The binder covered a patch of loops and strands on the RlpA-like double-psi beta-barrel domain-containing protein from Purpureocillium, where a leucine and several small alanines and glycines lay alongside charged side chains. The binder itself was a helical miniprotein of 66 residues.

Target sequence: MVSFNSITTVAIMALTTLAAPAVENSPSVATRSESGSLTWFNPGLGACGEHNGDGDAIVAISASIFDGQRPCGRNIRVSYKDKSVTVRVVDRCAGCGQNDLDLSPSAFESLTGDKGLGRVQGTWDWA

Starting binder sequence: MNEKEKEFLKEVYEEAKKLLKEKIPEMKEEEAEEFYERFKRLKELDDEEYREELIEIYVDLRDYGR

Backbone model:
Amino acid sequence: MVSFNSITTVAIMALTTLAAPAVENSPSVATRSESGSLTWFNPGLGACGEHNGDGDAIVAISASIFDGQRPCGRNIRVSYKDKSVTVRVVDRCAGCGQNDLDLSPSAFESLTGDKGLGRVQGTWDWA
Amino acid sequence: MNEKEKEFLKEVYEEAKKLLKEKIPEMKEEEAEEFYERFKRLKELDDEEYREELIEIYVDLRDYGR
């Protein structure tokens, strides 16, 4: 009684065929842009050990991402409406939500045209 | 280590010490003692380790309480 039900993994054979197609439908997080707030700050010494200024194309990424990956030097393509810029991760943003980005003033200005906006919504991908 | 790098690390050291002094009132006693010990250990580190640890101390103090 017991072993035949387990051995009738015939359901497994049918499940196996169904499972194979389903695997192809699983989306990868890496295939989609992240969404979050874009802000700006005045750079200085960052968590990556380099000193940067307002004119550098750089970004501070959230503490939750930074502490898990330490992505110093990696590039991010940041998009806002019809504009985008590429920035380099140089720092940790302690006050950010997970997918928020804190940009240099020059990068924020390039995307938005106006630092006075302070905070806007945008998207980004690893570049 | 060149003269520009020595000057940079001196500035980081002074800023980290300033931050520690400012942040101590909100620290647990154990946290403050750990920072003091990290500063003391810097003197025993080679140039590469010194740079790395000093920057970590600075960042931990800058971001303390956030």

Every verdict on binding below, like every structure, came from prediction rather than measurement. Each step made one swap in the working design, meaning the best binder so far.

## Step 1: D63N

The first swap was D to N at position 63, in the binder's third helix. The aspartate had formed a salt bridge with target R92 and rested against target A94. Under this swap, predicted affinity fell sharply. The variant could not be placed reliably on the target. Asparagine is similar in shape but neutral, so the charge probably mattered.

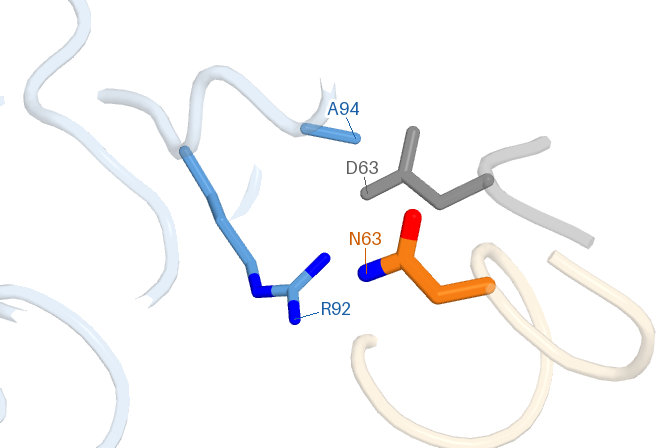
D to N at position 63 near target R92 and A94, with the old side chain gray, the new one orange and target residues blue. Throughout, dashed lines are the polar contacts of just the one model drawn; the text goes by what most predictions agree on, which may be fewer bonds.

## Step 2: R66Y

Next came R to Y at position 66, the binder's last residue, which lay against target A94. With this swap made, the binder was expected to bind better. Tyrosine covered both A94 and G95 of the target, plausibly because a flat ring suits the backbone that small residues leave exposed. The swap was kept.

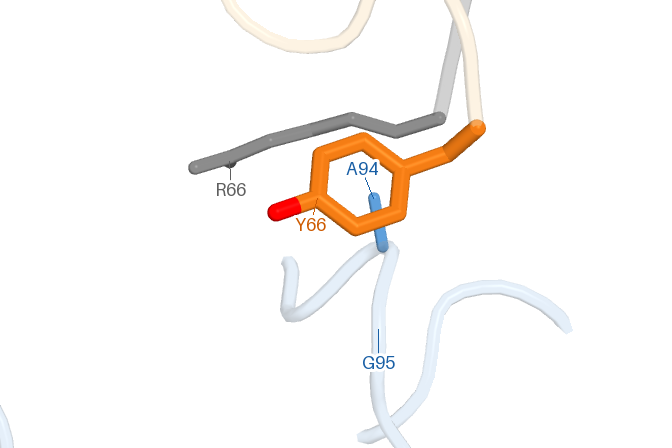
R to Y at position 66, with target A94 and G95.

## Step 3: E56K

E to K at position 56 reversed a third-helix charge that had paired with target R70. The computed result was weaker binding. Lysine found no lasting partner, so in this pose the salt bridge was apparently lost without compensation.

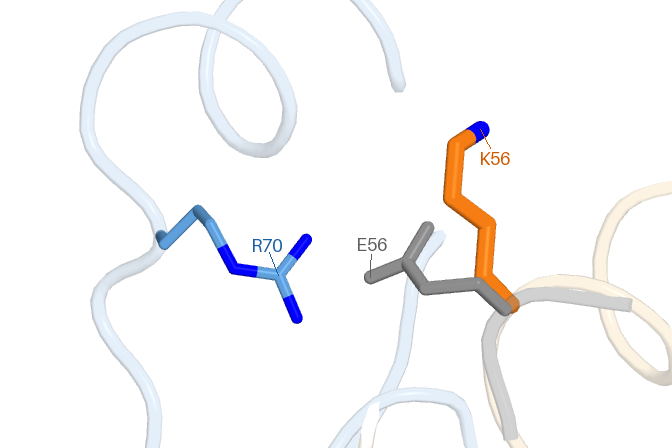
E to K at position 56, with target R70.

## Step 4: R51E

R to E at position 51, also in the third helix, replaced a hydrogen-bond donor to the backbone of target G49. This swap weakened predicted binding. Glutamate held no stable contact, leaving the missing bond or the new negative charge as possible causes.

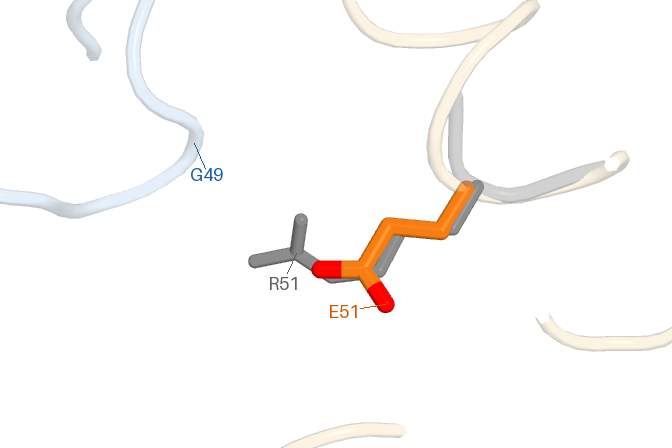
R to E at position 51, with target G49.

## Step 5: R51S

R to S at position 51 replaced the same partner of target G49 with a small, neutral residue. The variant's modelled engagement remained about steady, and the working design kept arginine. Serine made no lasting contact either, and binder I55 left target A47. The hydrogen bond therefore seemed dispensable, pointing to charge as glutamate's problem.

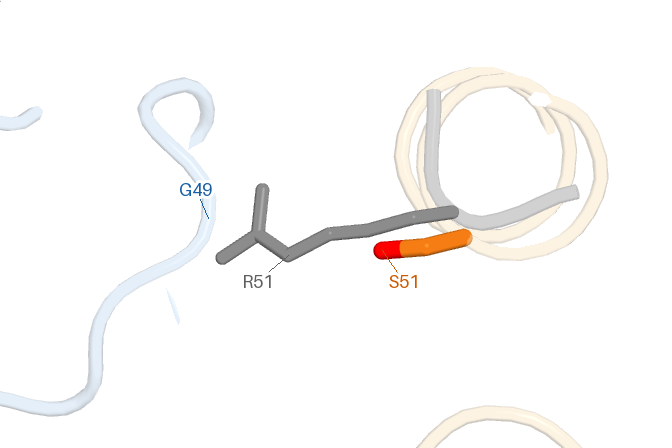
R to S at position 51, with target G49.

## Step 6: Y66N

Y to N at position 66 removed the ring lying over target A94 and G95. In silico, affinity declined relative to the working design. Asparagine reached only A94, while binder F8 gained target H51 and binder I55 lost target A47. The smaller, polar side chain probably covered this loop less well.

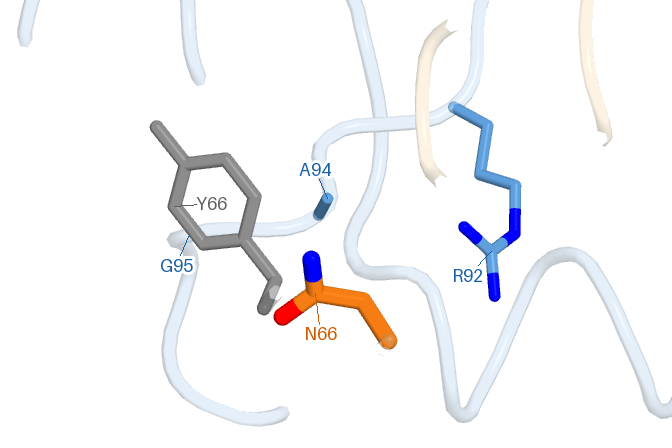
Y to N at position 66, with target R92, A94 and G95.

## Step 7: Y58G

Y to G at position 58 removed a third-helix side chain that leaned on target L45. Under this swap, predicted affinity dropped steeply. No dependable pose emerged. Glycine offers a leucine almost no surface and tends to loosen helices, and either effect could have contributed.

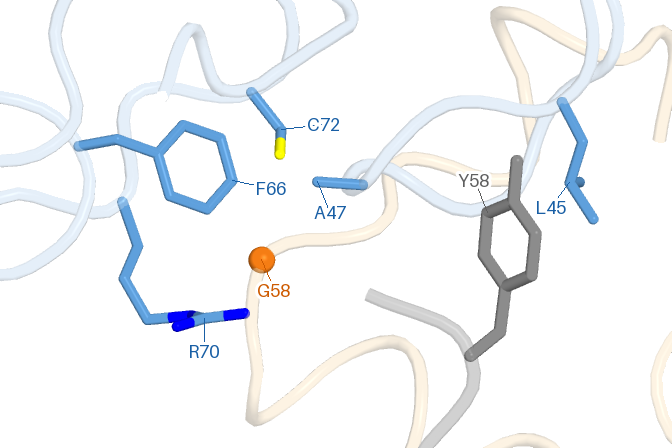
Y to G at position 58, overlaid on the earlier pose, with target L45, A47, F66, R70 and C72.

## Step 8: D63E

D to E at position 63 lengthened the acid that met target R92 and A94. With this change, the binder was expected to bind worse. Yet glutamate kept the salt bridge and touched both residues, and binder E11 and E15 gained contact with target L45. The contacts did not explain the decline.

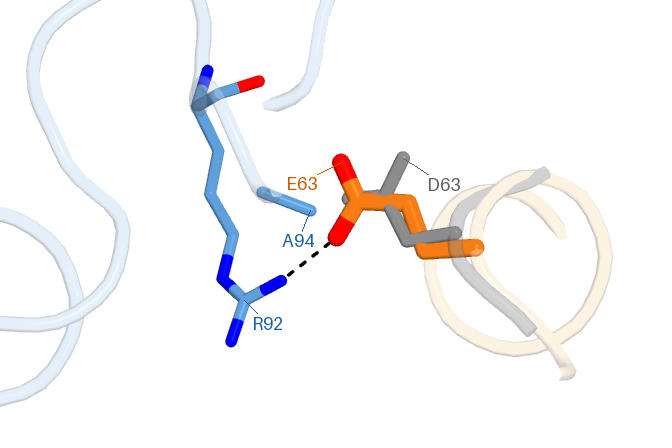
D to E at position 63, with target R92 and A94.

## Step 9: R62E

R to E at position 62 replaced a third-helix arginine that paired with target D91 and hydrogen-bonded to the backbones of target L45 and R92. The computation gave far weaker binding. The complex had no trustworthy arrangement. Glutamate cannot donate those bonds and was probably repelled by D91.

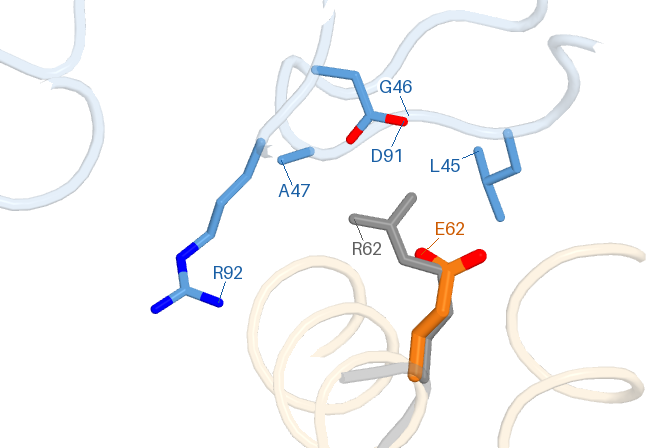
R to E at position 62, overlaid on the earlier pose, with target L45, D91 and R92.

## Step 10: Y66K

Y to K at position 66 put a flexible, charged chain where the ring had covered target A94 and G95. The swap weakened modelled binding. Lysine only grazed A94, suggesting a poor match to this uncharged patch.

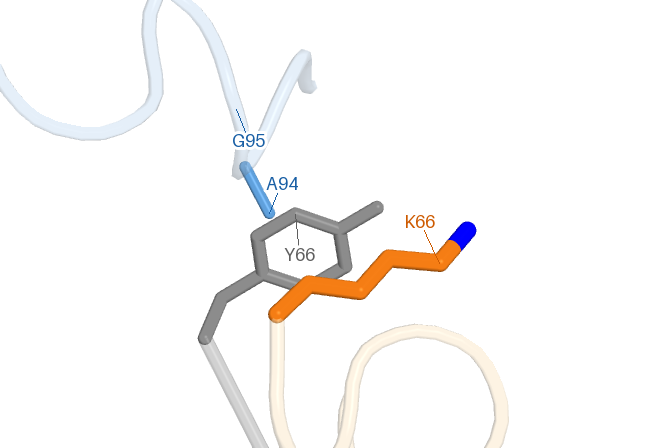
Y to K at position 66, with target A94 and G95.

## Step 11: Y66H

Y to H at position 66 exchanged the ring on target A94 and G95 for a smaller, more polar one. The variant's predicted engagement faded markedly. Histidine touched A94 and hydrogen-bonded to its backbone but missed G95, and binder R62 lost its bond to target L45. That disturbance may explain the size of the drop.

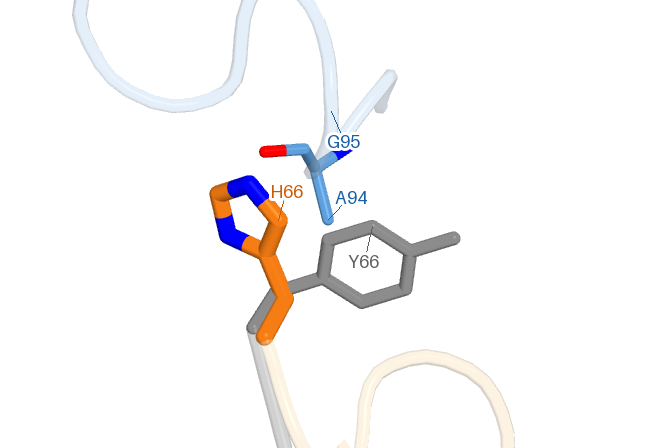
Y to H at position 66, with target A94 and G95.

## Step 12: R62K

R to K at position 62 changed the positive group facing target D91 and the backbones of target L45 and R92. In silico, affinity fell far below the working design's. The binder's placement became uncertain. Charge alone seemed insufficient, probably because lysine's amine cannot span several acceptors as arginine's broad guanidinium group can.

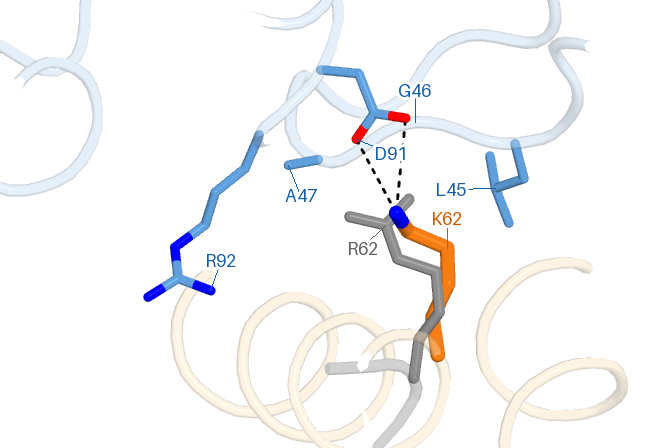
R to K at position 62, with target L45, D91 and R92.

## Step 13: R62V

R to V at position 62 put a short, nonpolar residue where arginine had linked target L45, D91 and R92. Under this swap, predicted affinity plunged. Again no reliable pose appeared, consistent with valine lacking arginine's reach, charge and side-chain donors.

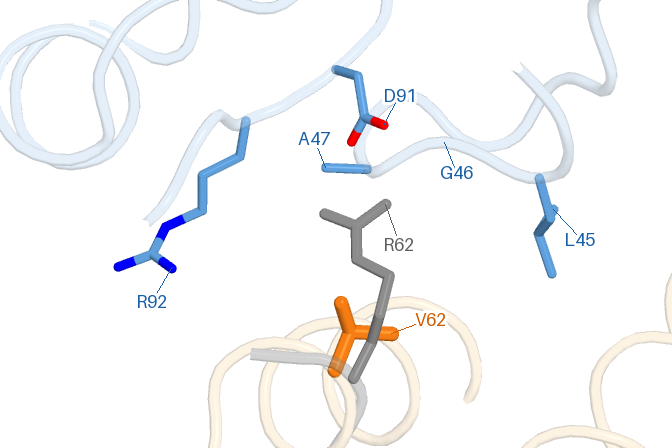
R to V at position 62, overlaid on the earlier pose, with target L45, D91 and R92.

## Step 14: V59T

V to T at position 59 exchanged a methyl for a hydroxyl on a third-helix residue resting against target A47. With this swap made, the binder was expected to bind better, and it became the working design.

Threonine lay against target R92 and hydrogen-bonded to it, and the pose shifted. Binder E11 met target L45 and hydrogen-bonded to target H51, while binder E52 reached target R70. Binder V12 left target L45, and binder R51 and I55 left target G49. The gain may have reflected both the hydroxyl's bond and the new seating.

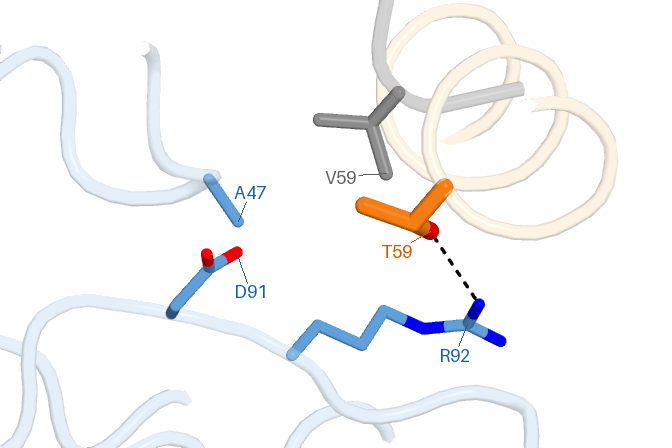
V to T at position 59, with target A47, D91 and R92.

## Step 15: D60I

D to I at position 60 replaced the neighbouring acid, which now formed a salt bridge with target R92. Computed binding was much weaker. Isoleucine had no consistent partner, and binder E52 lost target R70. R92 apparently needed a negative charge here in this pose.

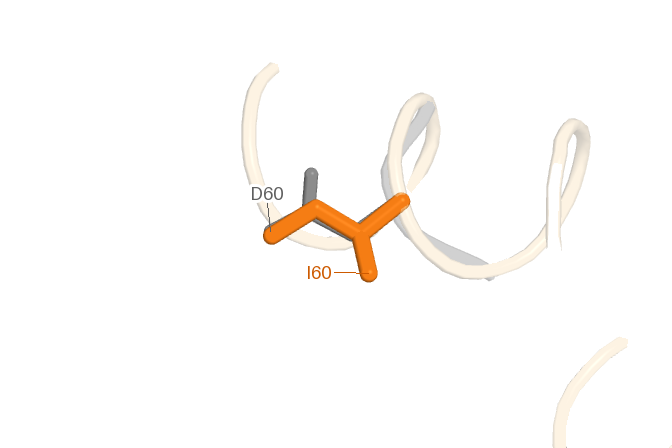
D to I at position 60, with the old binder overlaid on the new pose.

## Step 16: E56K

E to K at position 56 was tried again. The glutamate still paired with target R70, but now also touched target R92 and D67, close to the latter's negative charge. This time the swap strengthened predicted binding, and it was kept.

Lysine stayed against D67 and R92 without a salt bridge, and binder E52 no longer rested on target R70. Relief of the repulsion from D67 probably outweighed these losses, which would explain why the same swap had fared differently before the pose moved.

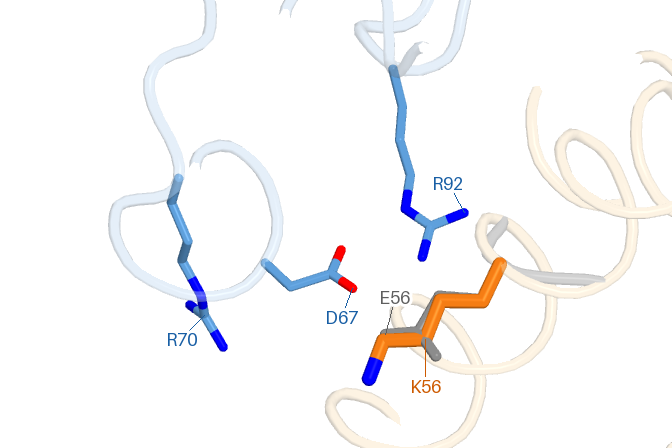
E to K at position 56, with target D67, R70 and R92.

## Step 17: Y66I

Y to I at position 66 replaced a ring that by now lay on target C93 and G95 and hydrogen-bonded to target D102. The variant's predicted engagement stayed about level, and tyrosine was retained. Isoleucine made no persistent contact, so the contacts did not explain this tolerance. The position may have mattered less in the shifted pose.

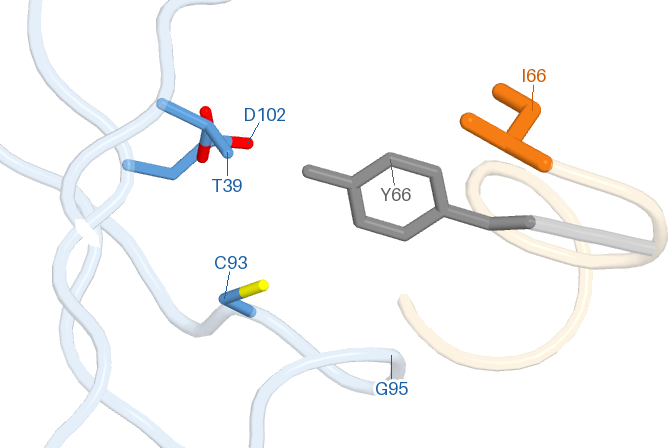
Y to I at position 66, with target T39, C93, G95 and D102.

## Step 18: F8R

F to R at position 8, in the binder's first helix, replaced a ring nestled against target L45 and G49. In silico, affinity declined greatly relative to the working design. Arginine found no stable partner, and the pose moved. Binder E11 lost target L45 and H51, and binder K56 lost target D67, while binder I55, T59 and D63 met target G49, A47 and R92, respectively. A charged group probably could not replace the ring's nonpolar fit.

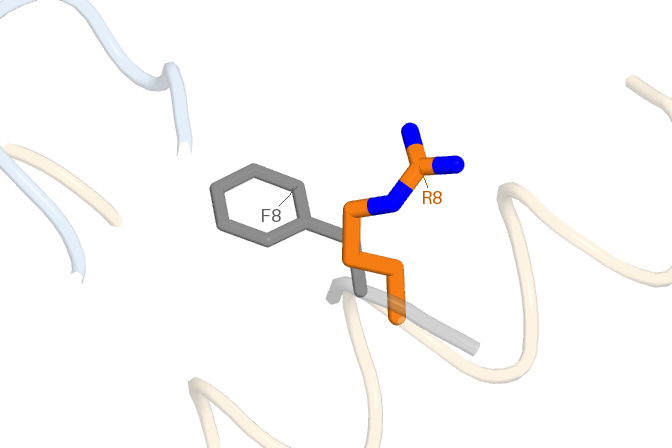
F to R at position 8, with the old binder overlaid on the new pose.

## The final design

The best design carried R to Y at position 66, V to T at position 59 and E to K at position 56. It was predicted to bind far better than the start, with a confidently modelled interface.

Final binder sequence: MNEKEKEFLKEVYEEAKKLLKEKIPEMKEEEAEEFYERFKRLKELDDEEYREELIKIYTDLRDYGY

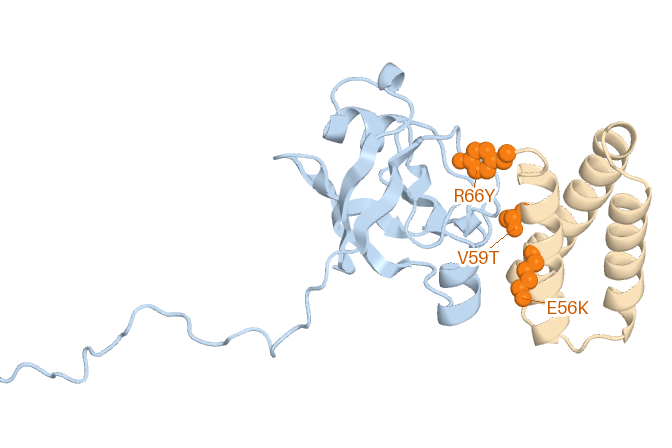
The final complex, with the target pale blue, the binder pale orange and side chains that differ from the start as orange spheres.

The predictions favored a binder whose third helix met target D91 and R92 with specific polar groups: arginine at position 62, threonine at 59 and aspartate at 60. They also favored aspartate at 63, which ended up hydrogen-bonded to the backbone of target A94, and aromatic rings at 8 and 58 around target L45. Tyrosine at 66 suited the loop around target G95, though isoleucine did about as well in the later pose. Lysine at 56 was favored only once that position lay beside target D67.

They disfavored replacing binder R62, even with lysine, removing the charge at 60 or 63, lengthening the acid at 63, and putting glycine at 58, arginine at 8 or glutamate at 51. At position 66, arginine, lysine, asparagine and histidine were all predicted to serve less well than tyrosine.